# Mutating a nanobody against a Eubacteriales carrier domain

The target is a carrier domain-containing protein from Eubacteriales, and the sequence used here may be just one domain of it.

Target sequence: MIEQIEKNEKLDVVENEVKKAIEANLDMLYSDIRPDLDLSSINIDSMSFIKICASLETTFNFIFDDEMLAISSFKTLEDFISYVKSRAQI

The binder is a nanobody (VHH) of 116 residues.

Starting sequence: EVQLVESGGGQVETGGSLRLSCQASGSILSLNLMAWFRQRPGKEREFVATINIRLDSTTYGSSVKGRFTISRDNAKSTVYLQMNSLKPEDTAVYYCYAFDGQEVSWGQGTQVTVSS

The two are predicted to dock like this:
């Protein structure tokens, strides 16, 4: 029953803020936004996605790569979260 | 490197209330977000609540939503966790967390014990 506390701590913060950004800009419940969510299965318009990205840029003090400003660049929510973690330096 | 000092921990009966404080060494307006985590006995450290300074928003873990409230006092450079309707399961060391846009800082933790 030994767990890796360091991993969960960092993942919780970025994942939490990504889920909050999605909840704020899409009609989805926070509890329904899971890491294995297939981003192609939800109908996100480009304006909503850009707002989500902007929220994360503000929160984590980074700027998205131009090619990553499209939902099609990511398969799952976990992939999107991993990208954000790679940029947020936390 | 912001310094964080928690206070307000202690022992309280089931159903009681407690308010934790986390004082930051500089203005919290210069931070991106602050949060509370806790580590229950035998468990991994878990998320409790976040206050996003840049977006002025809050989030809560499912087990504390409706019972706990995170708030701030910018003038005192302090973030609070108001804990109501406390349960024995809330017994844990509570840690303050801050992200300043470049690095993460943690407090040393404060013990909360909820007795039956």

The site is mostly helical. It includes the target's Glu9, Asp12, Val13, Asn16, Glu17 and Lys20, a second helical stretch from Ser55 to Phe60, and the loop residues Asn61 and Ile90. All structures and binding effects described here come from computation, not from experiment.

Numbering runs sequentially along each chain, without an antibody numbering scheme. Mutations are always in the binder, and each mutant is built on and compared with the parent, the best design so far.

## Leu55Arg and Tyr97Asn

With Leu55Arg and Tyr97Asn, the predicted interface is likely far worse than the parent's. In the parent, CDR2's Leu55 rests against the target's Ser55 and Thr58, and CDR3's Tyr97 covers the target's Val13. The mutant cannot be placed with confidence. Both mutations trade nonpolar surface for polar groups, so either could be responsible.

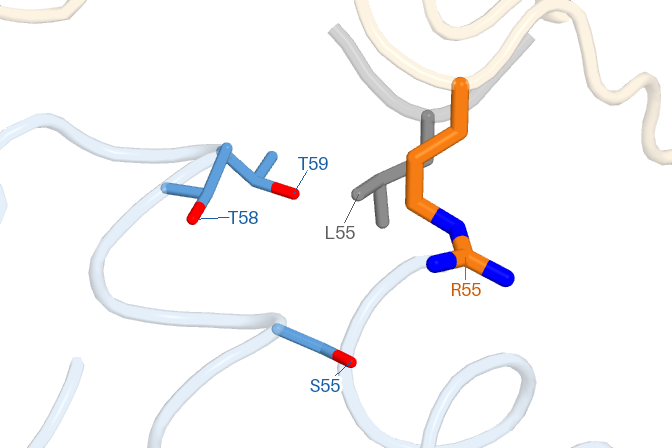
Leu55Arg near the target's Ser55, Thr58 and Thr59, overlaid on the parent's pose, with the old side chain gray, the new one orange and target residues blue. Each close-up shows one of several predicted models, with close polar atoms joined by dashes; a bond that most other predictions lack is treated as absent in the text.

## Thr50Arg

Thr50Arg is predicted to behave as a severely compromised binder. The parent's Thr50, in CDR2, only grazes the target's Glu17. An arginine might in principle pair with that carboxylate, but no reliable pose emerges. Its long side chain may lack room, and the target's nearby Lys20 could repel it.

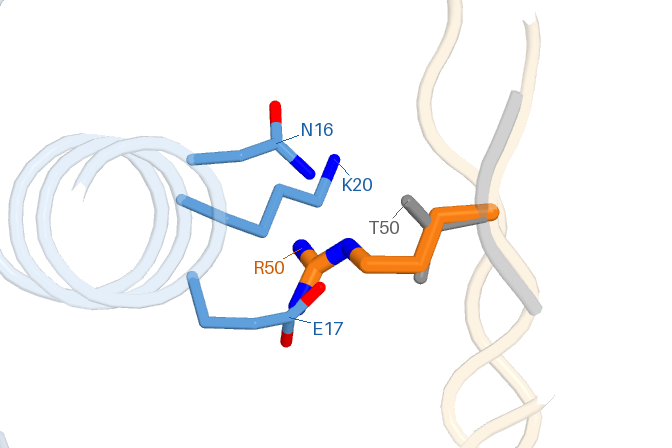
Thr50Arg overlaid on the parent's pose, beside the target's Asn16, Glu17 and Lys20.

## Leu33Tyr

Introducing Leu33Tyr sharply decreases predicted affinity. In CDR1, Leu33 meets the target's Val13, a natural pairing of aliphatic side chains. With tyrosine, the binding mode becomes uncertain, perhaps because a rigid ring fits poorly in the space that leucine fills.

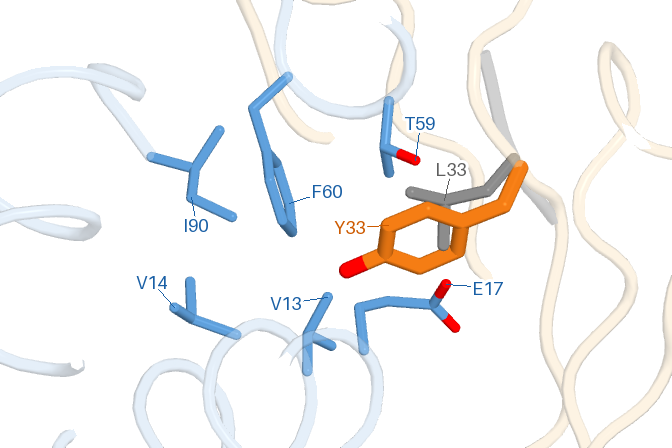
Leu33Tyr overlaid on the parent's pose, among target residues including Val13, Glu17 and Phe60.

## Tyr97Phe

With Tyr97Phe present, the binder's hold is expected to loosen. Phenylalanine retains the ring that lies against the target's Val13 in the parent, yet the complex is no longer confidently modelled. The missing hydroxyl seems to matter, although it makes no hydrogen bond to the target that would explain why.

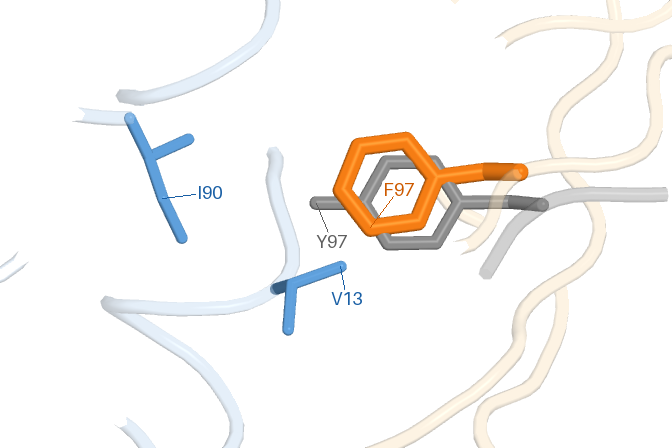
Tyr97Phe with the target's Val13 and Ile90.

## Phe99Ile

Swap in Phe99Ile and the nanobody ends up a weaker predicted binder. Like the phenylalanine, this CDR3 isoleucine touches the target's Phe60 and Ile90. However, binder Asn32 loses its hydrogen bond to the backbone of target Thr58, and binder Gly101 loses its backbone bond to target Asn61.

New contacts, from binder Arg54 to target Thr59 and from binder Gln102 to target Gln89, evidently do not compensate. The flat ring may help set the loops at the right position for hydrogen bonding.

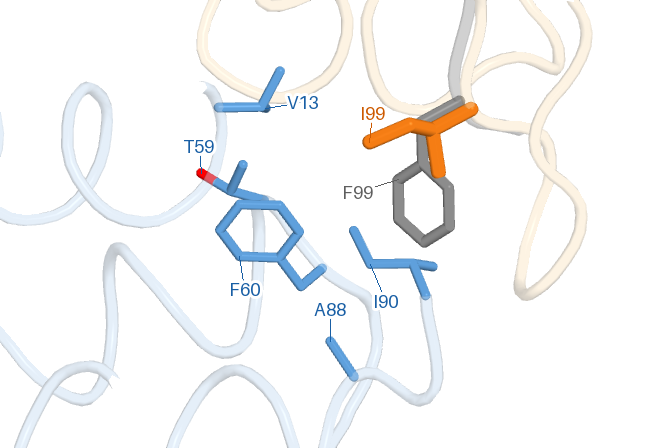
Phe99Ile among target residues including Thr59, Phe60 and Ile90.

## Thr50Ile and Asn52Trp

Carrying Thr50Ile and Asn52Trp, the mutant is expected to be a much weaker binder than the parent. The parent's Asn52, in CDR2, hydrogen-bonds to the target's Glu17 and Thr59, linking the two helical stretches. Tryptophan is unlikely to reproduce that geometry, and isoleucine adds nonpolar bulk beside the same glutamate. No dependable pose is found, and the two effects cannot be separated.

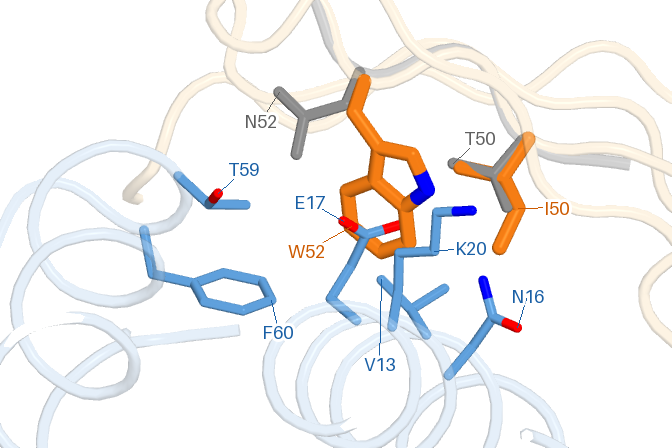
Asn52Trp and Thr50Ile overlaid on the parent's pose, near the target's Glu17, Lys20 and Thr59.

## Phe99Tyr and Val104Thr

The modelled interface for Phe99Tyr with Val104Thr is likely much poorer than the parent's. Binder Phe99 and Val104 both lean on the target's Ile90, and Phe99 also meets its Phe60. Each mutation brings a hydroxyl to this hydrophobic patch, and the mutant's placement is uncertain. Burying hydroxyls costs them their contact with water, which is a plausible reason.

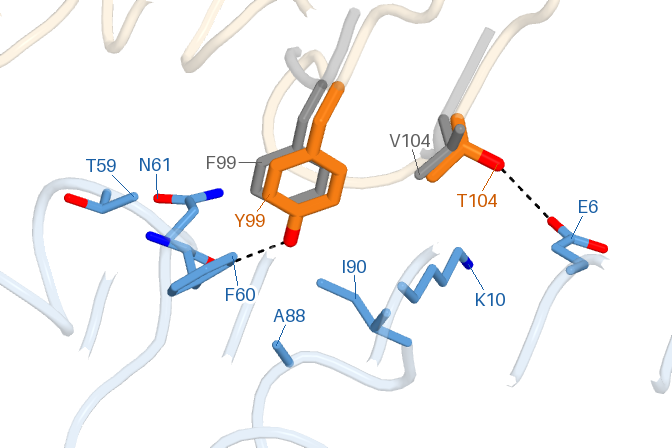
Phe99Tyr and Val104Thr with target residues including Phe60, Asn61 and Ile90.

## Leu33His and Arg54Lys

The Leu33His and Arg54Lys mutant behaves, in prediction, as a heavily compromised binder. Histidine puts a polar ring where leucine meets the target's Val13. Lysine keeps the charge of CDR2's Arg54, which lies against the target's Thr58. The model settles on no trustworthy pose. The result for Leu33Tyr makes histidine the likelier cause, but lysine is not tested alone.

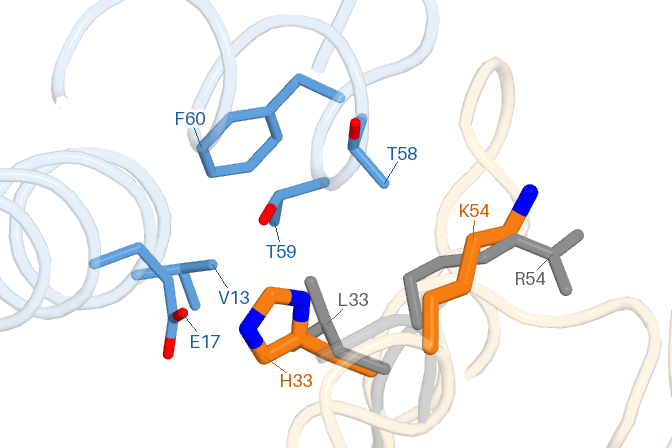
Leu33His and Arg54Lys overlaid on the parent's pose, near the target's Val13, Glu17 and Thr58.

## Thr50Ser and Thr59Val

Introducing Thr50Ser and Thr59Val greatly increases predicted affinity, and this mutant becomes the parent. Binder Ser50 still just brushes the target's Glu17. Binder Val59, also in CDR2, keeps the threonine's contact with target Lys20 and adds one with Asn16. Next door, the backbone of binder Thr58 gains a hydrogen bond to that lysine, while binder Asn32 stops packing against target Thr59.

Valine has threonine's shape with a methyl in place of the hydroxyl, which may suit the hydrocarbon stem of the lysine. Serine may free some room. The gain belongs to the pair, since neither is tested alone.

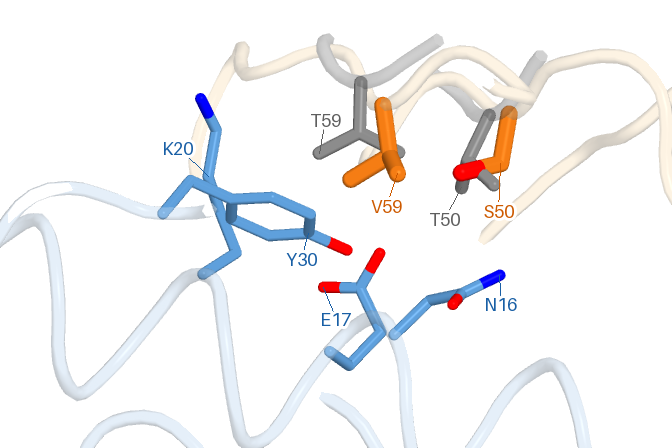
Thr59Val and Thr50Ser with the target's Asn16, Glu17, Lys20 and Tyr30.

## Leu55Tyr

Provided Leu55Tyr is present, the binder's hold is predicted to tighten, so the tyrosine is carried forward. In the current parent, Leu55 reaches only the target's Ser55. Tyrosine spans both Ser55 and Thr58 on the target, and binder Asn32 regains its packing against target Thr59. A broad ring probably covers these short helical side chains more fully than leucine does.

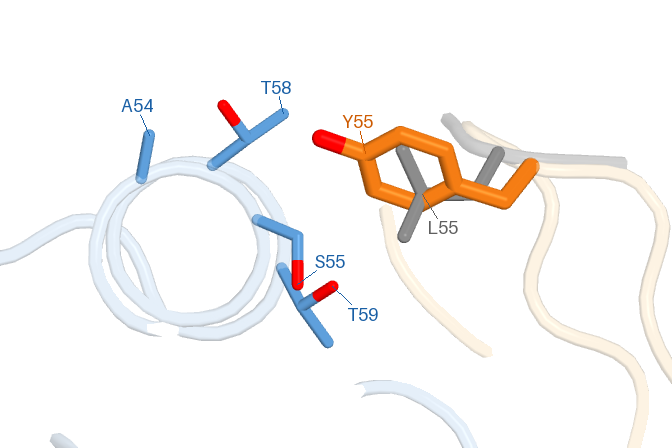
Leu55Tyr with the target's Ala54, Ser55, Thr58 and Thr59.

## Gln102Arg

Swap in Gln102Arg and the result is a weaker binder in the model. This CDR3 position only skims the target's Gln89, whether it holds glutamine or arginine. The contacts do not account for the decline, and the parent stays as it is.

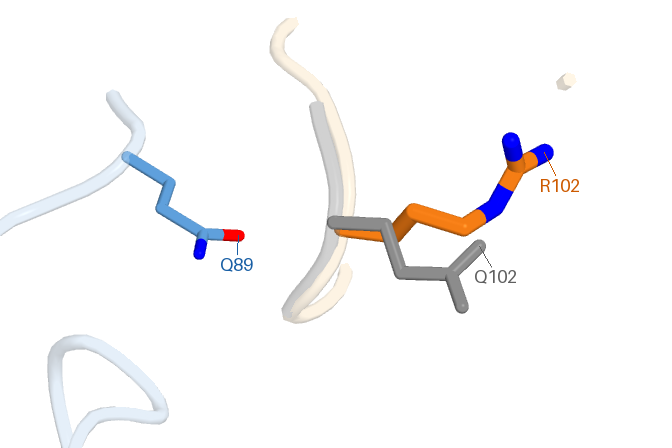
Gln102Arg beside the target's Gln89.

## Val104Ala

Carrying Val104Ala, the nanobody is predicted to bind far more weakly than the parent. Valine sits against the target's Ile90, whereas alanine makes no lasting contact with the target. Trp106, in the binder's framework, also loses touch with the target's Glu9. Valine's two methyl groups appear to fill space that helps seat this side of the binder.

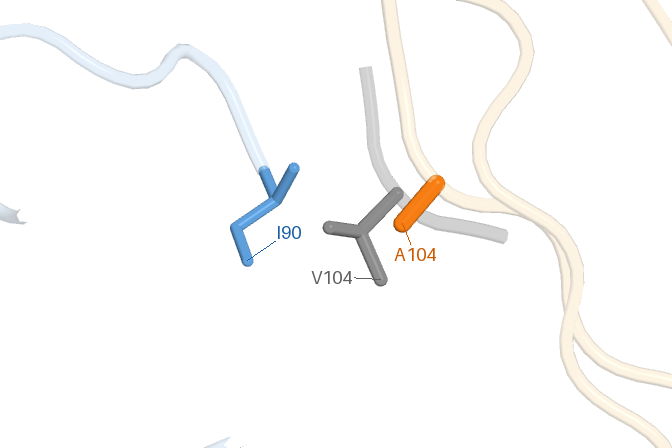
Val104Ala beside the target's Ile90.

## Arg54Ile and Gln102Arg

With Arg54Ile and Gln102Arg, the computed interface is likely better than the parent's, and both mutations are carried forward. Binder Ile54 takes over the arginine's contact with target Thr58, and binder Arg102 remains at the fringe of target Gln89. Binder Asn32 again gives up its packing against target Thr59.

Because Gln102Arg alone is unfavorable on the same parent, Arg54Ile is the probable source of the gain. A compact, nonpolar side chain may suit threonine's methyl group better than a flexible, charged one.

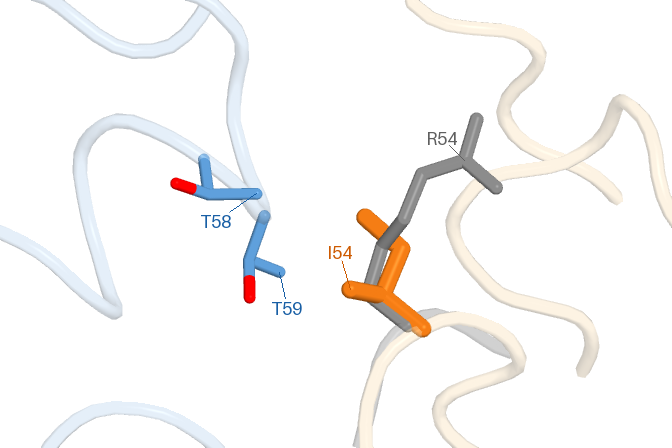
Arg54Ile with the target's Thr58 and Thr59.

## Ser50Gln and Asn52Phe

Ser50Gln with Asn52Phe is expected to behave as a badly compromised binder. Phenylalanine cannot form the asparagine's hydrogen bonds to the target's Glu17 and Thr59, and glutamine enlarges a residue that scarcely reaches Glu17. The pose is unresolved. As with Thr50Ile and Asn52Trp, crowding and lost hydrogen bonds are both possible causes.

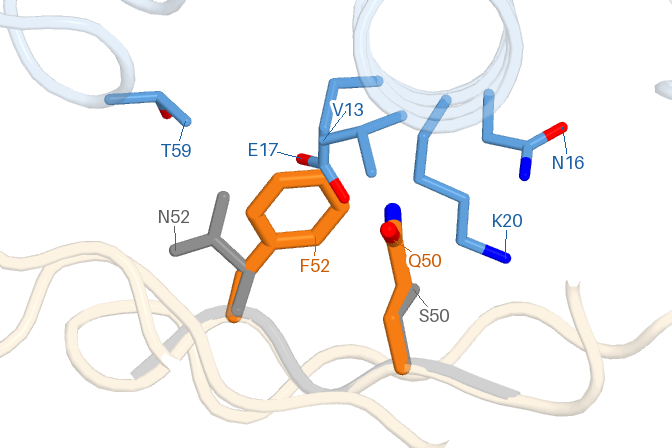
Asn52Phe and Ser50Gln overlaid on the parent's pose, near the target's Asn16, Glu17 and Thr59.

## Ile54Arg and Val59Thr

Introducing Ile54Arg and Val59Thr, which restore two starting residues, decreases predicted affinity. Binder Arg54 still meets target Thr58, and binder Thr59 still meets target Asn16 and Lys20. Binder Tyr55 even gains a hydrogen bond to target Thr58. With the same partners retained, the decline suggests that nonpolar character matters at one or both positions.

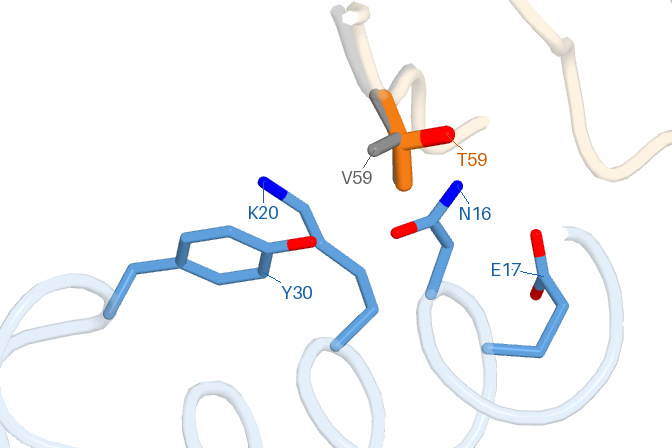
Val59Thr with the target's Asn16, Glu17, Lys20 and Tyr30.

## Leu33Tyr and Asn52His

With Leu33Tyr and Asn52His present, the modelled hold loosens markedly. The parent's Leu33 now touches the target's Glu17 as well as Val13, and its Asn52 bonds to that glutamate and to target Thr59. Placing rings at both positions leaves no convincing pose. Leu33Tyr is already damaging by itself in the starting design, so this says little about histidine.

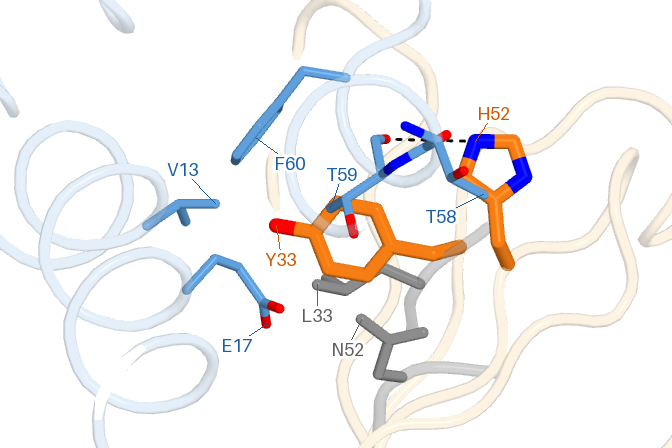
Leu33Tyr and Asn52His with target residues including Val13, Glu17 and Thr59.

## Leu33Phe and Val59Met

Swap in Leu33Phe and Val59Met and the nanobody ends up a much weaker predicted binder. Binder Phe33 keeps the contacts with target Val13 and Glu17. Binder Met59 still touches target Asn16, but leaves Lys20 for Tyr30. Binder Phe47 loses target Asn16, and binder Phe99 loses target Gln89. Both new side chains are hydrophobic but larger, so either may push the surfaces out of register.

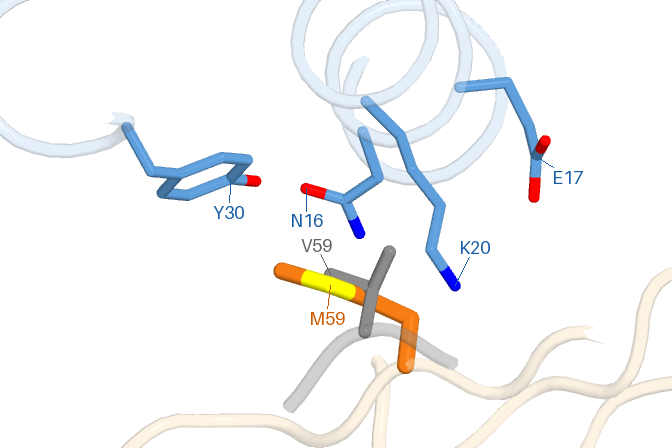
Val59Met with the target's Asn16, Glu17, Lys20 and Tyr30.

## Val59Thr and Phe99Tyr

Carrying Val59Thr and Phe99Tyr, the mutant is predicted to be a weaker binder than the parent. Binder Thr59 keeps valine's partners. Binder Tyr99 stays against target Phe60 and Ile90 and adds a hydrogen bond to the Phe60 backbone, but loses target Gln89. Binder Leu33 picks up target Thr59 and Phe60, while binder Phe37 loses target Glu9.

Once again, an extra hydrogen bond brings no net gain. Both mutants containing Val59Thr fall behind their parent, which is consistent with a preference for valine but does not isolate it.

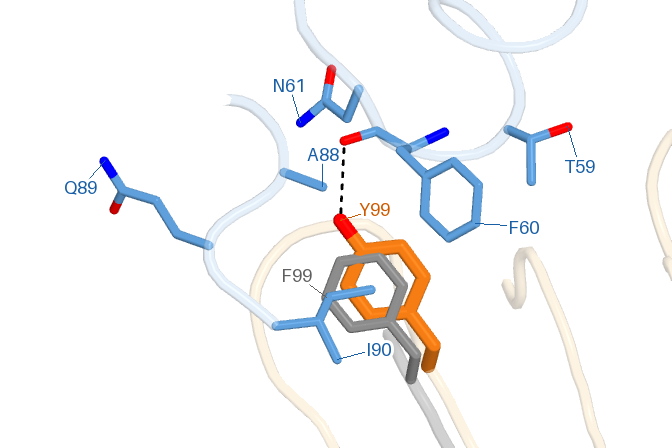
Phe99Tyr among target residues including Phe60, Gln89 and Ile90.

## The resulting design

The best design overall carries Thr50Ser, Arg54Ile, Leu55Tyr, Thr59Val and Gln102Arg. It is predicted to bind far better than the starting nanobody, and its interface is confidently modelled.

Final sequence: EVQLVESGGGQVETGGSLRLSCQASGSILSLNLMAWFRQRPGKEREFVASINIIYDSTVYGSSVKGRFTISRDNAKSTVYLQMNSLKPEDTAVYYCYAFDGREVSWGQGTQVTVSS

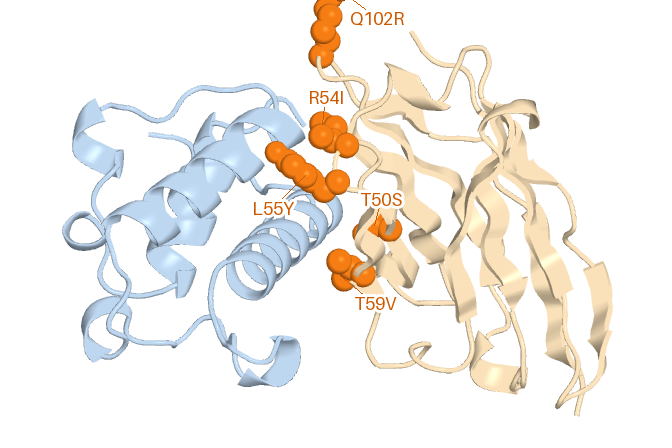
The whole final complex, with the target pale blue, the binder pale orange and the side chains that differ from the start as orange spheres.

## What this target wants from a binder

The predictions favor preserving the hydrophobic contacts. Binder Leu33, Phe37 and Tyr97 gather around the target's Val13, while binder Phe99 and Val104 cover its Ile90, with Phe99 also against Phe60. Removing the hydroxyl at binder position 97, the ring at 99 or the branching at 104 lowers predicted binding.

Hydrogen bonds accompany this packing. Binder Asn52 links target Glu17 and Thr59, binder Asn32 holds the backbone of target Thr58 and Thr59, and the backbones of binder Thr58 and Gly101 engage target Lys20 and Asn61, respectively. The binder's framework also contributes: Glu44 bonds to target Asn8, Arg45 and Trp106 meet target Glu9, and Phe47 lies on target Asp12 and Asn16.

The predicted gains center on CDR2. They favor a small residue at binder position 50, compact branched hydrophobes at 54 and 59, and tyrosine at 55, although only the tyrosine is shown to help on its own. Binder Arg102 seems to be a passenger.

The predictions argue against rings at binder positions 33 and 52, larger side chains at 50, and hydroxyls facing the target's Ile90, with much of that evidence coming from paired mutations. On this surface, they favor a close fit over added bulk, charge or hydrogen bonds.